Biochemist: The target is a Rieske domain-containing protein from Mortierellaceae, possibly just one domain of it.

Target sequence: MIKVIEIPQPGRYPPQKRIAVSFFHNKWYAFINICPHQGSALSRGTMTDIEDMGIVWGAGVTCSLHSWTFDVSSGQSDSTRFVIDTHDVKEIDGHVFVSEKPKNGHIAGPRRDFGGREMN

Starting minibinder: HLLNEAELEAEFDQLIERLAALVRENRSRLRSERDAHRLLDGLAPIFEESAGRFFERFVGDDFTFSRHYWAAHDRYHDILEEVMAIVRQ

The two are predicted to dock like this:
């Protein structure tokens, strides 16, 4: 199950952005709840292992509409040049905290969060 | 014309009804996933551009706008899923 929270996004539209938060294989992950393709909610997608050569390298989220999978740590995908924002998560005394700033700001690539901005 | 909260809600309701109508008008043409994705590519900018214009016109706090925006976005996503369900039967 992928939970959704809202955090402020000052100076941007919409001013409260949605973050998908998921507990998967004993780890917490957080990422923007918008697929860059058509603006669908990633929280309605599926968490999956990222596997190459029979080795699980990490976790991803797969969009239900186009089956694009984004690495939930780096935000990168083999299916597109778009990168999704990912966020740090901490669990303290049974409470889950999500960073306001993305943890992957250093990863190159276009972001498309449908913040009232262009589609193409 | 500027929008108060009730007018914003009405604008989002009208937008969602417009998108639903476009799906109904094109239902008979949805024969494959390619057809569905083509329709979805047409719906997405209508939602994004309209919602952006509502934000420019809305007079109120950011939390109120966001609440209505995300309620509408949930309905938008339901429409996207309905279109895909039609072709995946």
């Amino acid at each position: 199950m992928i939970k959704v929270i809202e955090i402020p996004q000052p100076g941007r539209y919409p001013p409260q952005k949605r973050i998908a938060v998921s507990f998967f294989h004993n780890k917490w992950y957080a990422f923007i709840n918008i697929c860059p393709h058509q603006g669908s909610a990633l929280s309605r997608g599926t968490m999956t292992d990222i596997e190459d050569m029979g080795i699980v390298w990490g976790a991803g989220v797969t969009c239900s509409l186009h089956s694009w999978t984004f690495d939930v740590s780096s935000g990168q995908s083999d299916s597109t040049r778009f990168v999704i924002d990912t966020h740090d998560v901490k669990e303290i005394d049974g409470h889950v905290f999500v960073s306001e700033k993305p943890k992957n700001g250093h990863i190159a690539g276009p972001r498309r969060d449908f913040g009232g901005r262009e589609m193409n | 014309h500027l929008l108060n909260e009730a007018e914003l809600e009405a604008e989002f309701d009208q937008l969602i009804e417009r998108l639903a109508a476009l799906v109904r008008e094109n239902r008979s043409r949805l024969r494959s996933e390619r057809d569905a994705h083509r329709l979805l590519d047409g719906l997405a900018p209508i939602f994004e551009e309209s919602a952006g214009r509502f934000f420019e016109r809305f007079v109120g706090d950011d939390f109120t706008f966001s609440r209505h925006y995300w309620a509408a976005h949930d309905r938008y996503h339901d429409i996207l899923e309905e279109v895909m369900a039609i072709v995946r039967q």

Structural biologist: All structures and binding effects here come from computer modelling rather than measurement.

Biochemist: What does E48D do?

Structural biologist: Glu48, in the binder's second helix, rests against target Phe114. The mutant is predicted to bind more weakly, so the start remains the working design. No reliable pose emerges, but since aspartate keeps the charge, the loss of reach may be what matters.

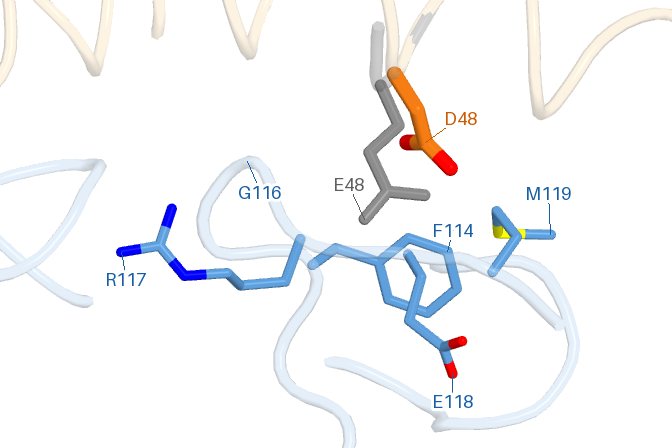
E48D overlaid on the earlier pose near target Phe114 and Arg117, with the old side chain gray, the new one orange and target residues blue. Each close-up shows one of several predicted models, with close polar atoms joined by dashes; only those that persist from model to model count as bonds in the text.

Biochemist: And H77Y/D78Y, in the third helix?

Structural biologist: His77 lies against target Ser40, Ala41 and Arg44 and hydrogen-bonds to the Ala41 backbone, while Asp78 forms a salt bridge with Arg44. Weaker binding is predicted, and the pair is dropped. The placement is uncertain; either added bulk or the missing charge could be responsible.

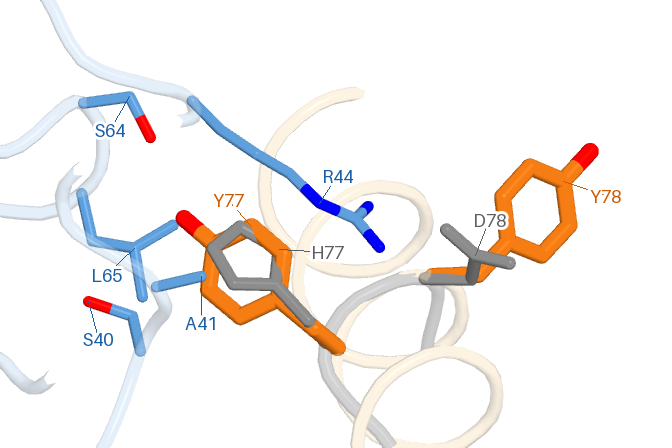
H77Y/D78Y overlaid on the earlier pose beside target Ser40, Ala41 and Arg44.

Biochemist: How about E48S/D62E?

Structural biologist: Glu48 touches target Phe114, and Asp62, in the third helix, touches target Pro15. This mutant is expected to bind more weakly and is set aside. It has no dependable pose. Serine may fall short of Phe114, though this pair cannot separate the two effects.

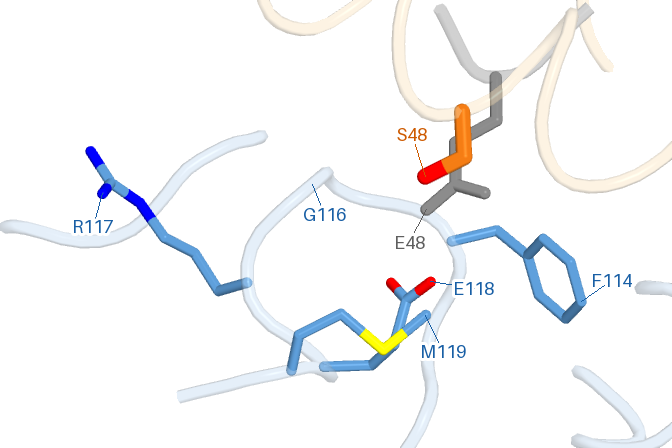
E48S near target Phe114 and Arg117.

Biochemist: What happens with L40Y?

Structural biologist: Leu40, in the second helix, leans on target Gln38. Tyrosine is predicted to weaken binding, so leucine stays. The model cannot place this mutant with confidence, and crowding by the larger, rigid ring is only a guess.

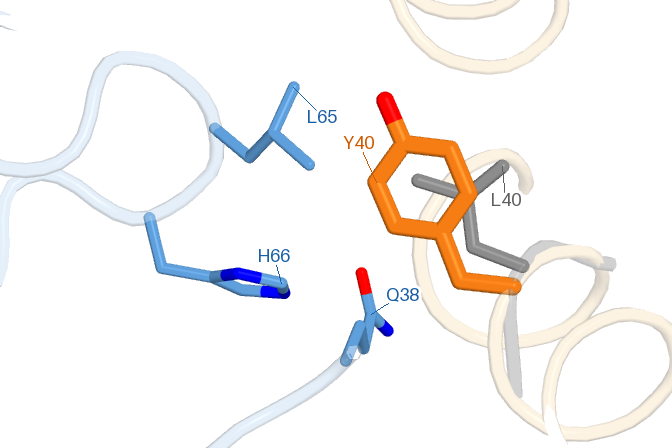
L40Y overlaid on the earlier pose near target Gln38, Leu65 and His66.

Biochemist: What about R88H, near the binder's C-terminus?

Structural biologist: Arg88 hydrogen-bonds to the backbone of target Ser64 and Leu65. The prediction is for weaker binding, and the working design is unchanged. Histidine has less reach than arginine, but with no trustworthy pose the cause is unsettled.

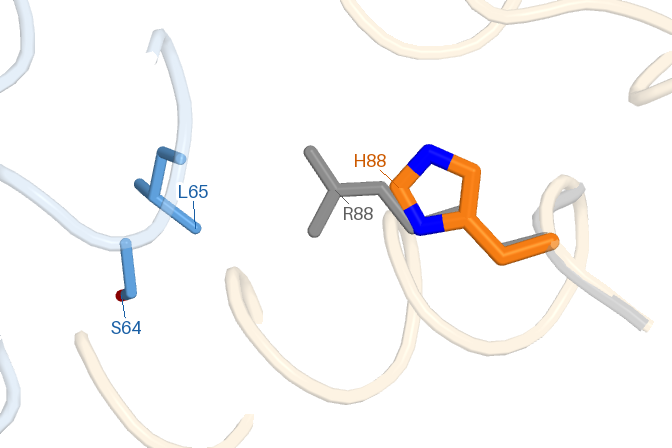
R88H overlaid on the earlier pose beside target Ser64 and Leu65.

Biochemist: How does H37D fare?

Structural biologist: The binder's His37, in the second helix, touches and hydrogen-bonds to target His66. This mutant is predicted to bind more tightly and becomes the working design. Asp37 keeps both interactions and adds a hydrogen bond to target Gln38, although binder Arg88 loses its bond to Ser64. A compact carboxylate probably suits the hydrogen-bond donors in these loops.

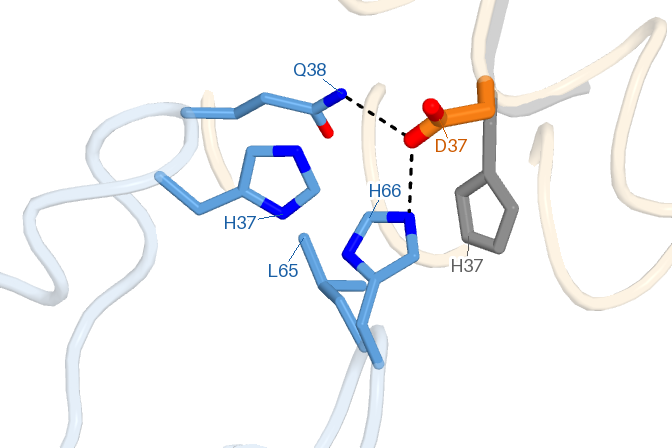
H37D among target His37, Gln38, Leu65 and His66.

Biochemist: What comes of P45D?

Structural biologist: Pro45 sits in the second helix with no consistent target contact. Tighter binding is predicted, so Asp45 is carried forward. It forms a salt bridge with target Arg112, and binder Asp37 gains a hydrogen bond to the target's His37. The charge pairing may help, as may removing a proline, which tends to disturb helices.

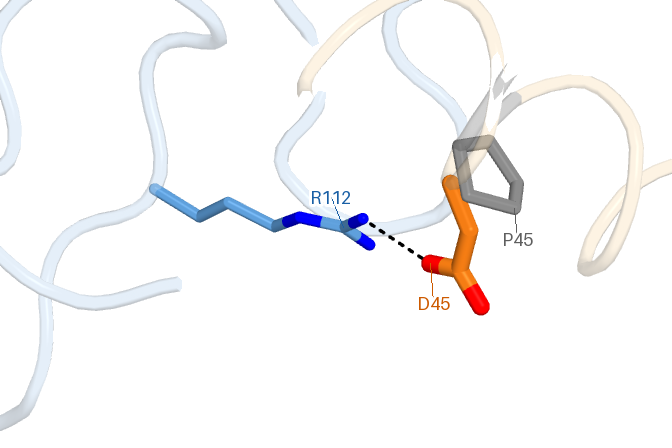
P45D beside target Arg112.

Biochemist: And F55Y?

Structural biologist: Phe55, in the second helix, nestles against target Tyr13 and Pro15. The mutant is expected to bind more weakly, and phenylalanine is retained. Tyrosine touches the same residues, so the contacts don't explain the result. Perhaps its hydroxyl is costly to bury without a partner.

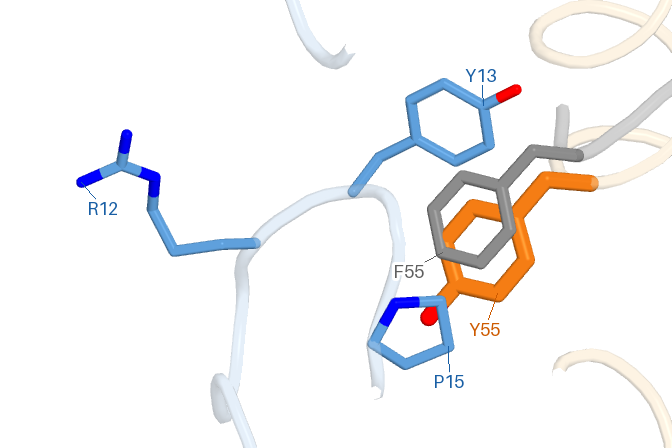
F55Y near target Arg12, Tyr13 and Pro15.

Biochemist: What does A51F/M84Q give?

Structural biologist: In the working design, Ala51 of the second helix only grazes target Tyr13, and Met84 of the third brushes target Leu65 and His66. The pair is predicted to bind far more weakly and is discarded. No convincing pose is found. Phenylalanine may not fit where alanine does, or glutamine may be too polar beside Leu65; neither can be singled out.

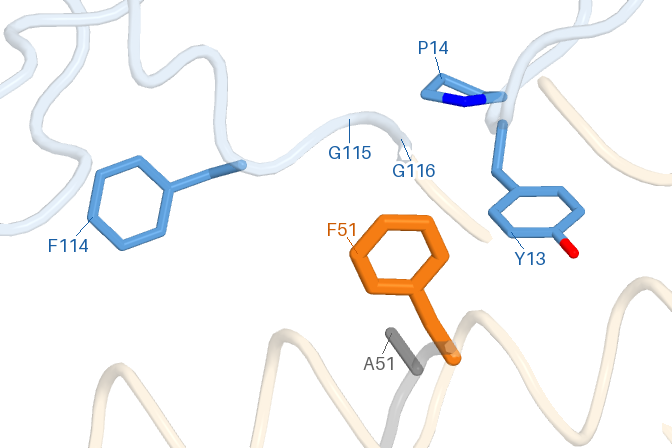
A51F near target Tyr13, Pro14 and Phe114.

Biochemist: What about D62E on its own?

Structural biologist: Asp62 sits against target Pro15. Predicted binding is weaker, so aspartate stays. Glu62 still touches Pro15, while binder Phe63 gains contact with target Gln16 and binder Met84 with target Leu65. Those contacts offer no explanation for the decline.

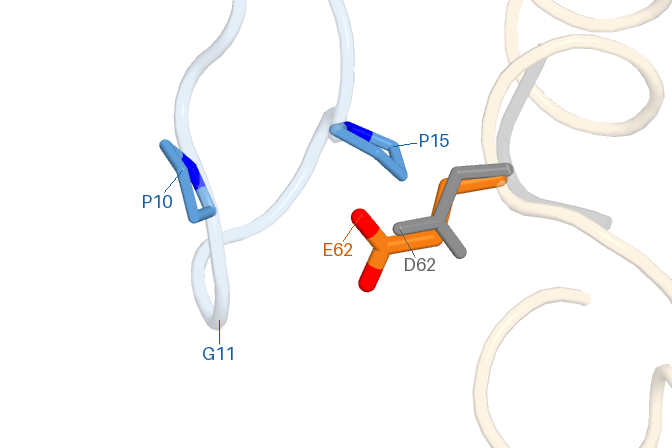
D62E near target Pro10, Gly11 and Pro15.

Biochemist: How does E48F turn out?

Structural biologist: By now Glu48 forms salt bridges with target Arg112 and Arg117 as well as touching Phe114. The mutant is predicted to bind far more tightly and takes over as the working design. Phe48 lies against target Gly39 and Phe114. Elsewhere, binder Phe63 meets target Gln16, His73 meets Ala41, and Asp74 pairs with Arg44.

Biochemist: Is anything given up?

Structural biologist: The salt bridges from position 48 go, as does the one from Asp45 to Arg112. Binder Trp70 also loses target Pro14, and His77 a hydrogen bond to Arg44. Burying a ring between a glycine and another ring is probably worth more than exposed charge pairs. A need for nonpolar contact would also fit the results with the shorter aspartate and serine.

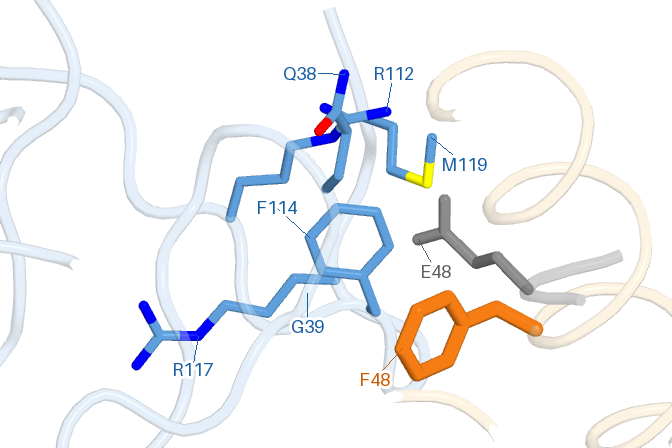
E48F among target Gly39, Arg112, Phe114 and Arg117.

Biochemist: And E81N?

Structural biologist: Glu81, in the third helix, makes a salt bridge with target Arg44. Predicted binding is about the same, and Glu81 is kept. Asn81 only skims target Arg44, Ser64 and Leu65, but binder His77 regains its hydrogen bond to Arg44, and Ala51 settles against target Tyr13. The bridge seems dispensable, perhaps because Arg44 has other acidic partners.

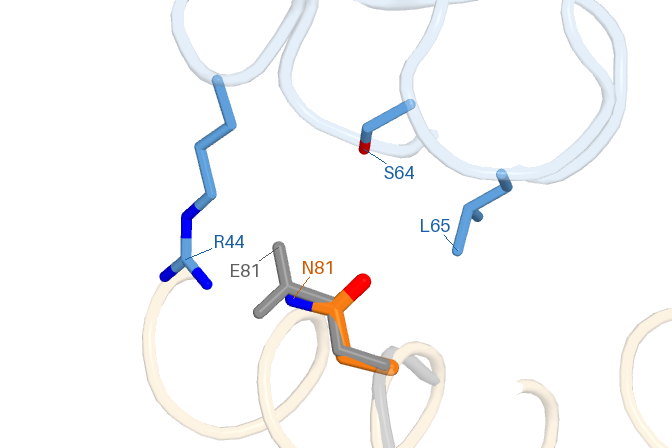
E81N near target Arg44, Ser64 and Leu65.

Biochemist: What is the effect of D41Y?

Structural biologist: Asp41, in the second helix, hydrogen-bonds to target Gln38. With tyrosine, the binder is expected to bind more weakly, so the mutation is left out. Tyr41 touches target His37 and Gln38, and its hydrogen bond goes to His37 instead. The small acid's bond to Gln38 may be more useful than the ring's added surface.

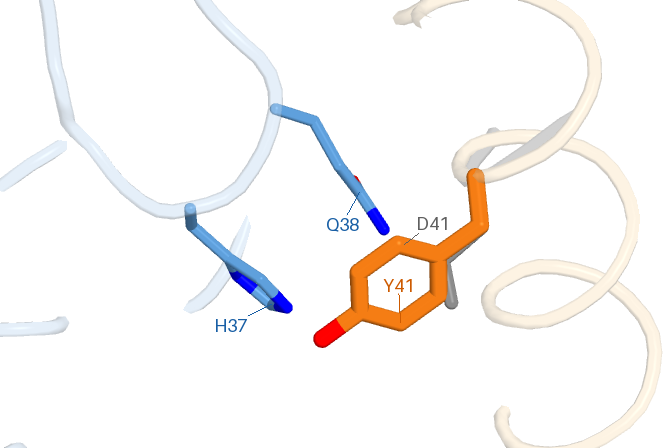
D41Y beside target His37 and Gln38.

Biochemist: How about L40M/F48Y?

Structural biologist: Leu40 contacts target Gln38, and Phe48 contacts target Gly39 and Phe114. Together the mutations are predicted to weaken binding, and neither is kept. Met40 adds contact with target His66, while Tyr48 keeps the ring contacts and hydrogen-bonds to the Gly39 backbone. However, binder His73 loses target Ala41, and Asp74 its bridge to Arg44. A shift of the third helix might be the cost, but either mutation could cause it.

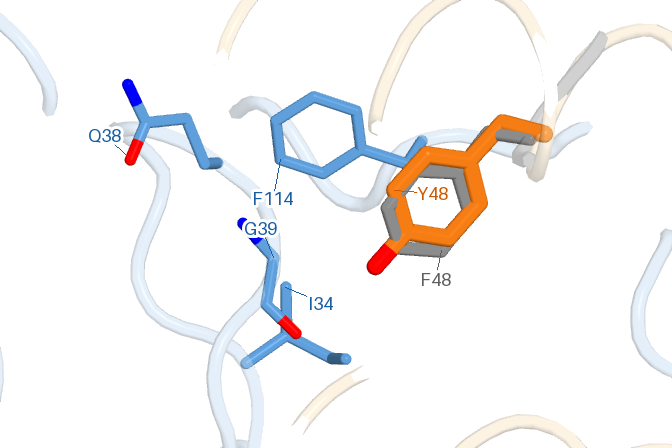
F48Y near target Ile34, Gln38, Gly39 and Phe114.

Biochemist: What happens with E9R/H77T?

Structural biologist: Glu9, in the first helix, has no regular contact with the target. His77 still touches target Ser40, Ala41 and Arg44 and bonds to the Ala41 backbone. This mutant is predicted to bind more tightly and becomes the working design.

Arg9 makes no lasting contact either. Thr77 keeps the Ala41 bond and the Arg44 contact. Binder His73 now reaches target Ser40, Glu81 hydrogen-bonds to Ser64, and Ala51 makes a backbone hydrogen bond to Tyr13. Binder Tyr69 loses Tyr13, and Asp74 its bridge to Arg44. The smaller threonine may let the helix settle better, though an indirect contribution from Arg9 cannot be excluded.

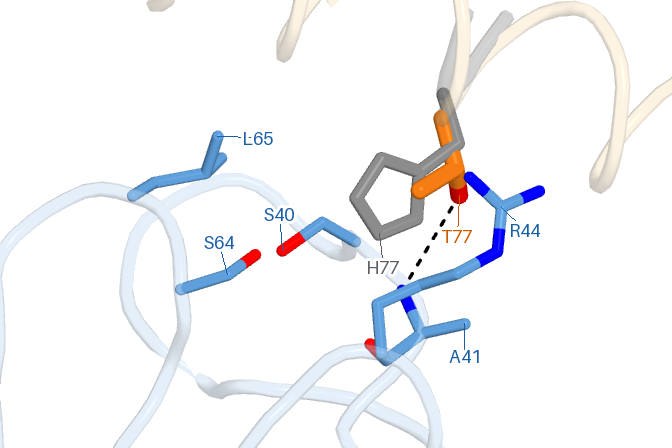
H77T near target Ser40, Ala41 and Arg44.

Biochemist: And W70D?

Structural biologist: Trp70, in the third helix, covers target Glu6, Lys17, Arg18 and Ile34 and hydrogen-bonds to the Gln16 backbone. Weaker binding is predicted, so tryptophan remains. Asp70 forms a salt bridge with Arg18 but sits near the like charge of Glu6. Neighboring contacts reshuffle, with binder His73 bonding to Arg18 and Tyr69 leaving target Pro14. A charge pair probably cannot replace the broad cover of the indole ring.

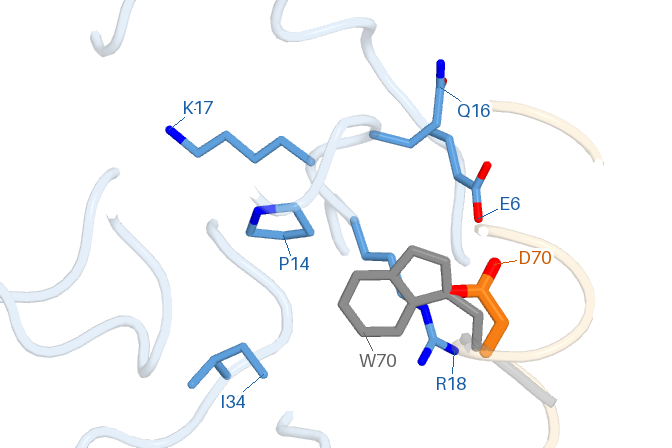
W70D among target Glu6, Gln16, Lys17, Arg18 and Ile34.

Biochemist: What does R88H do in this background?

Structural biologist: Here Arg88 hydrogen-bonds only to the backbone of target Leu65. Predicted binding is essentially unchanged, and arginine stays. His88 holds no stable contact, while binder Met84 picks up target His66. The same mutation was unfavorable in the starting design, so Arg88 may matter less once the rest of the interface has changed.

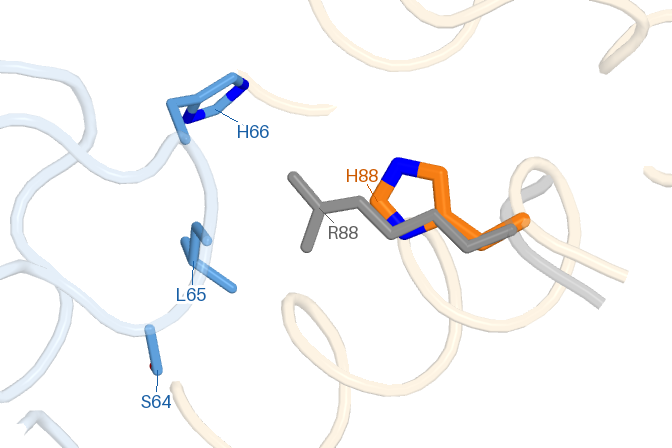
R88H near target Ser64, Leu65 and His66.

Biochemist: Which design is best overall?

Structural biologist: The one carrying E9R/H37D/P45D/E48F/H77T. It is predicted to bind far more tightly than the start, and its modelled interface is a confident one.

Final sequence: HLLNEAELRAEFDQLIERLAALVRENRSRLRSERDADRLLDGLADIFFESAGRFFERFVGDDFTFSRHYWAAHDRYTDILEEVMAIVRQ

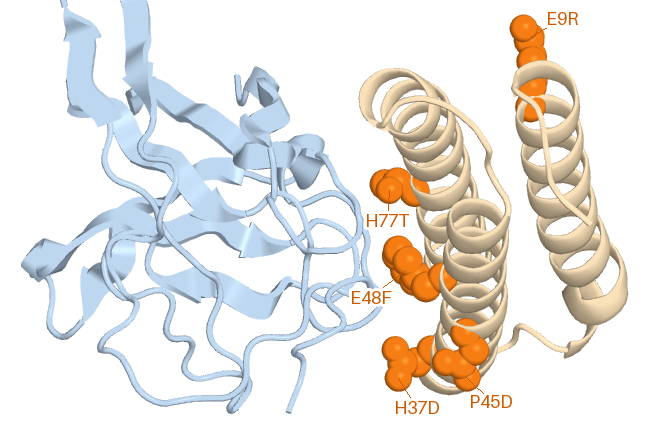
The whole final complex, with the target pale blue, the binder pale orange and side chains that differ from the start as orange spheres.

Biochemist: So what does this target want from a binder?

Structural biologist: The predictions favor aromatic anchors on the binder's second and third helices: Phe48 against target Gly39 and Phe114, Phe55 against Tyr13 and Pro15, and Trp70 across the strand residues around Arg18 and Ile34. Phe48 brings the largest predicted gain, even at the expense of salt bridges.

They also favor small acids at binder positions 37 and 41, hydrogen-bonding to the loop around target Gln38, with Leu40 alongside. Aspartate is preferred to proline at 45, although its salt bridge does not survive. Along the third helix, His73 and Thr77 bond to the backbone of target Gly39 and Ala41, while Asp74 pairs with Arg18 and Asp78 with Arg44. Threonine's advantage is seen only together with Arg9. Glu81 and Arg88 look more tolerant of change in the later designs.

Biochemist: And what should be avoided?

Structural biologist: The predictions go against a short polar residue at 48, aspartate at 70, glutamate at 62, and tyrosine at 40, 41 or 55. Large rings at 51, 77 and 78 are suspect too, though they appear only in paired mutations. Extra contacts alone do not ensure tighter predicted binding; the side chain has to suit the surface it meets.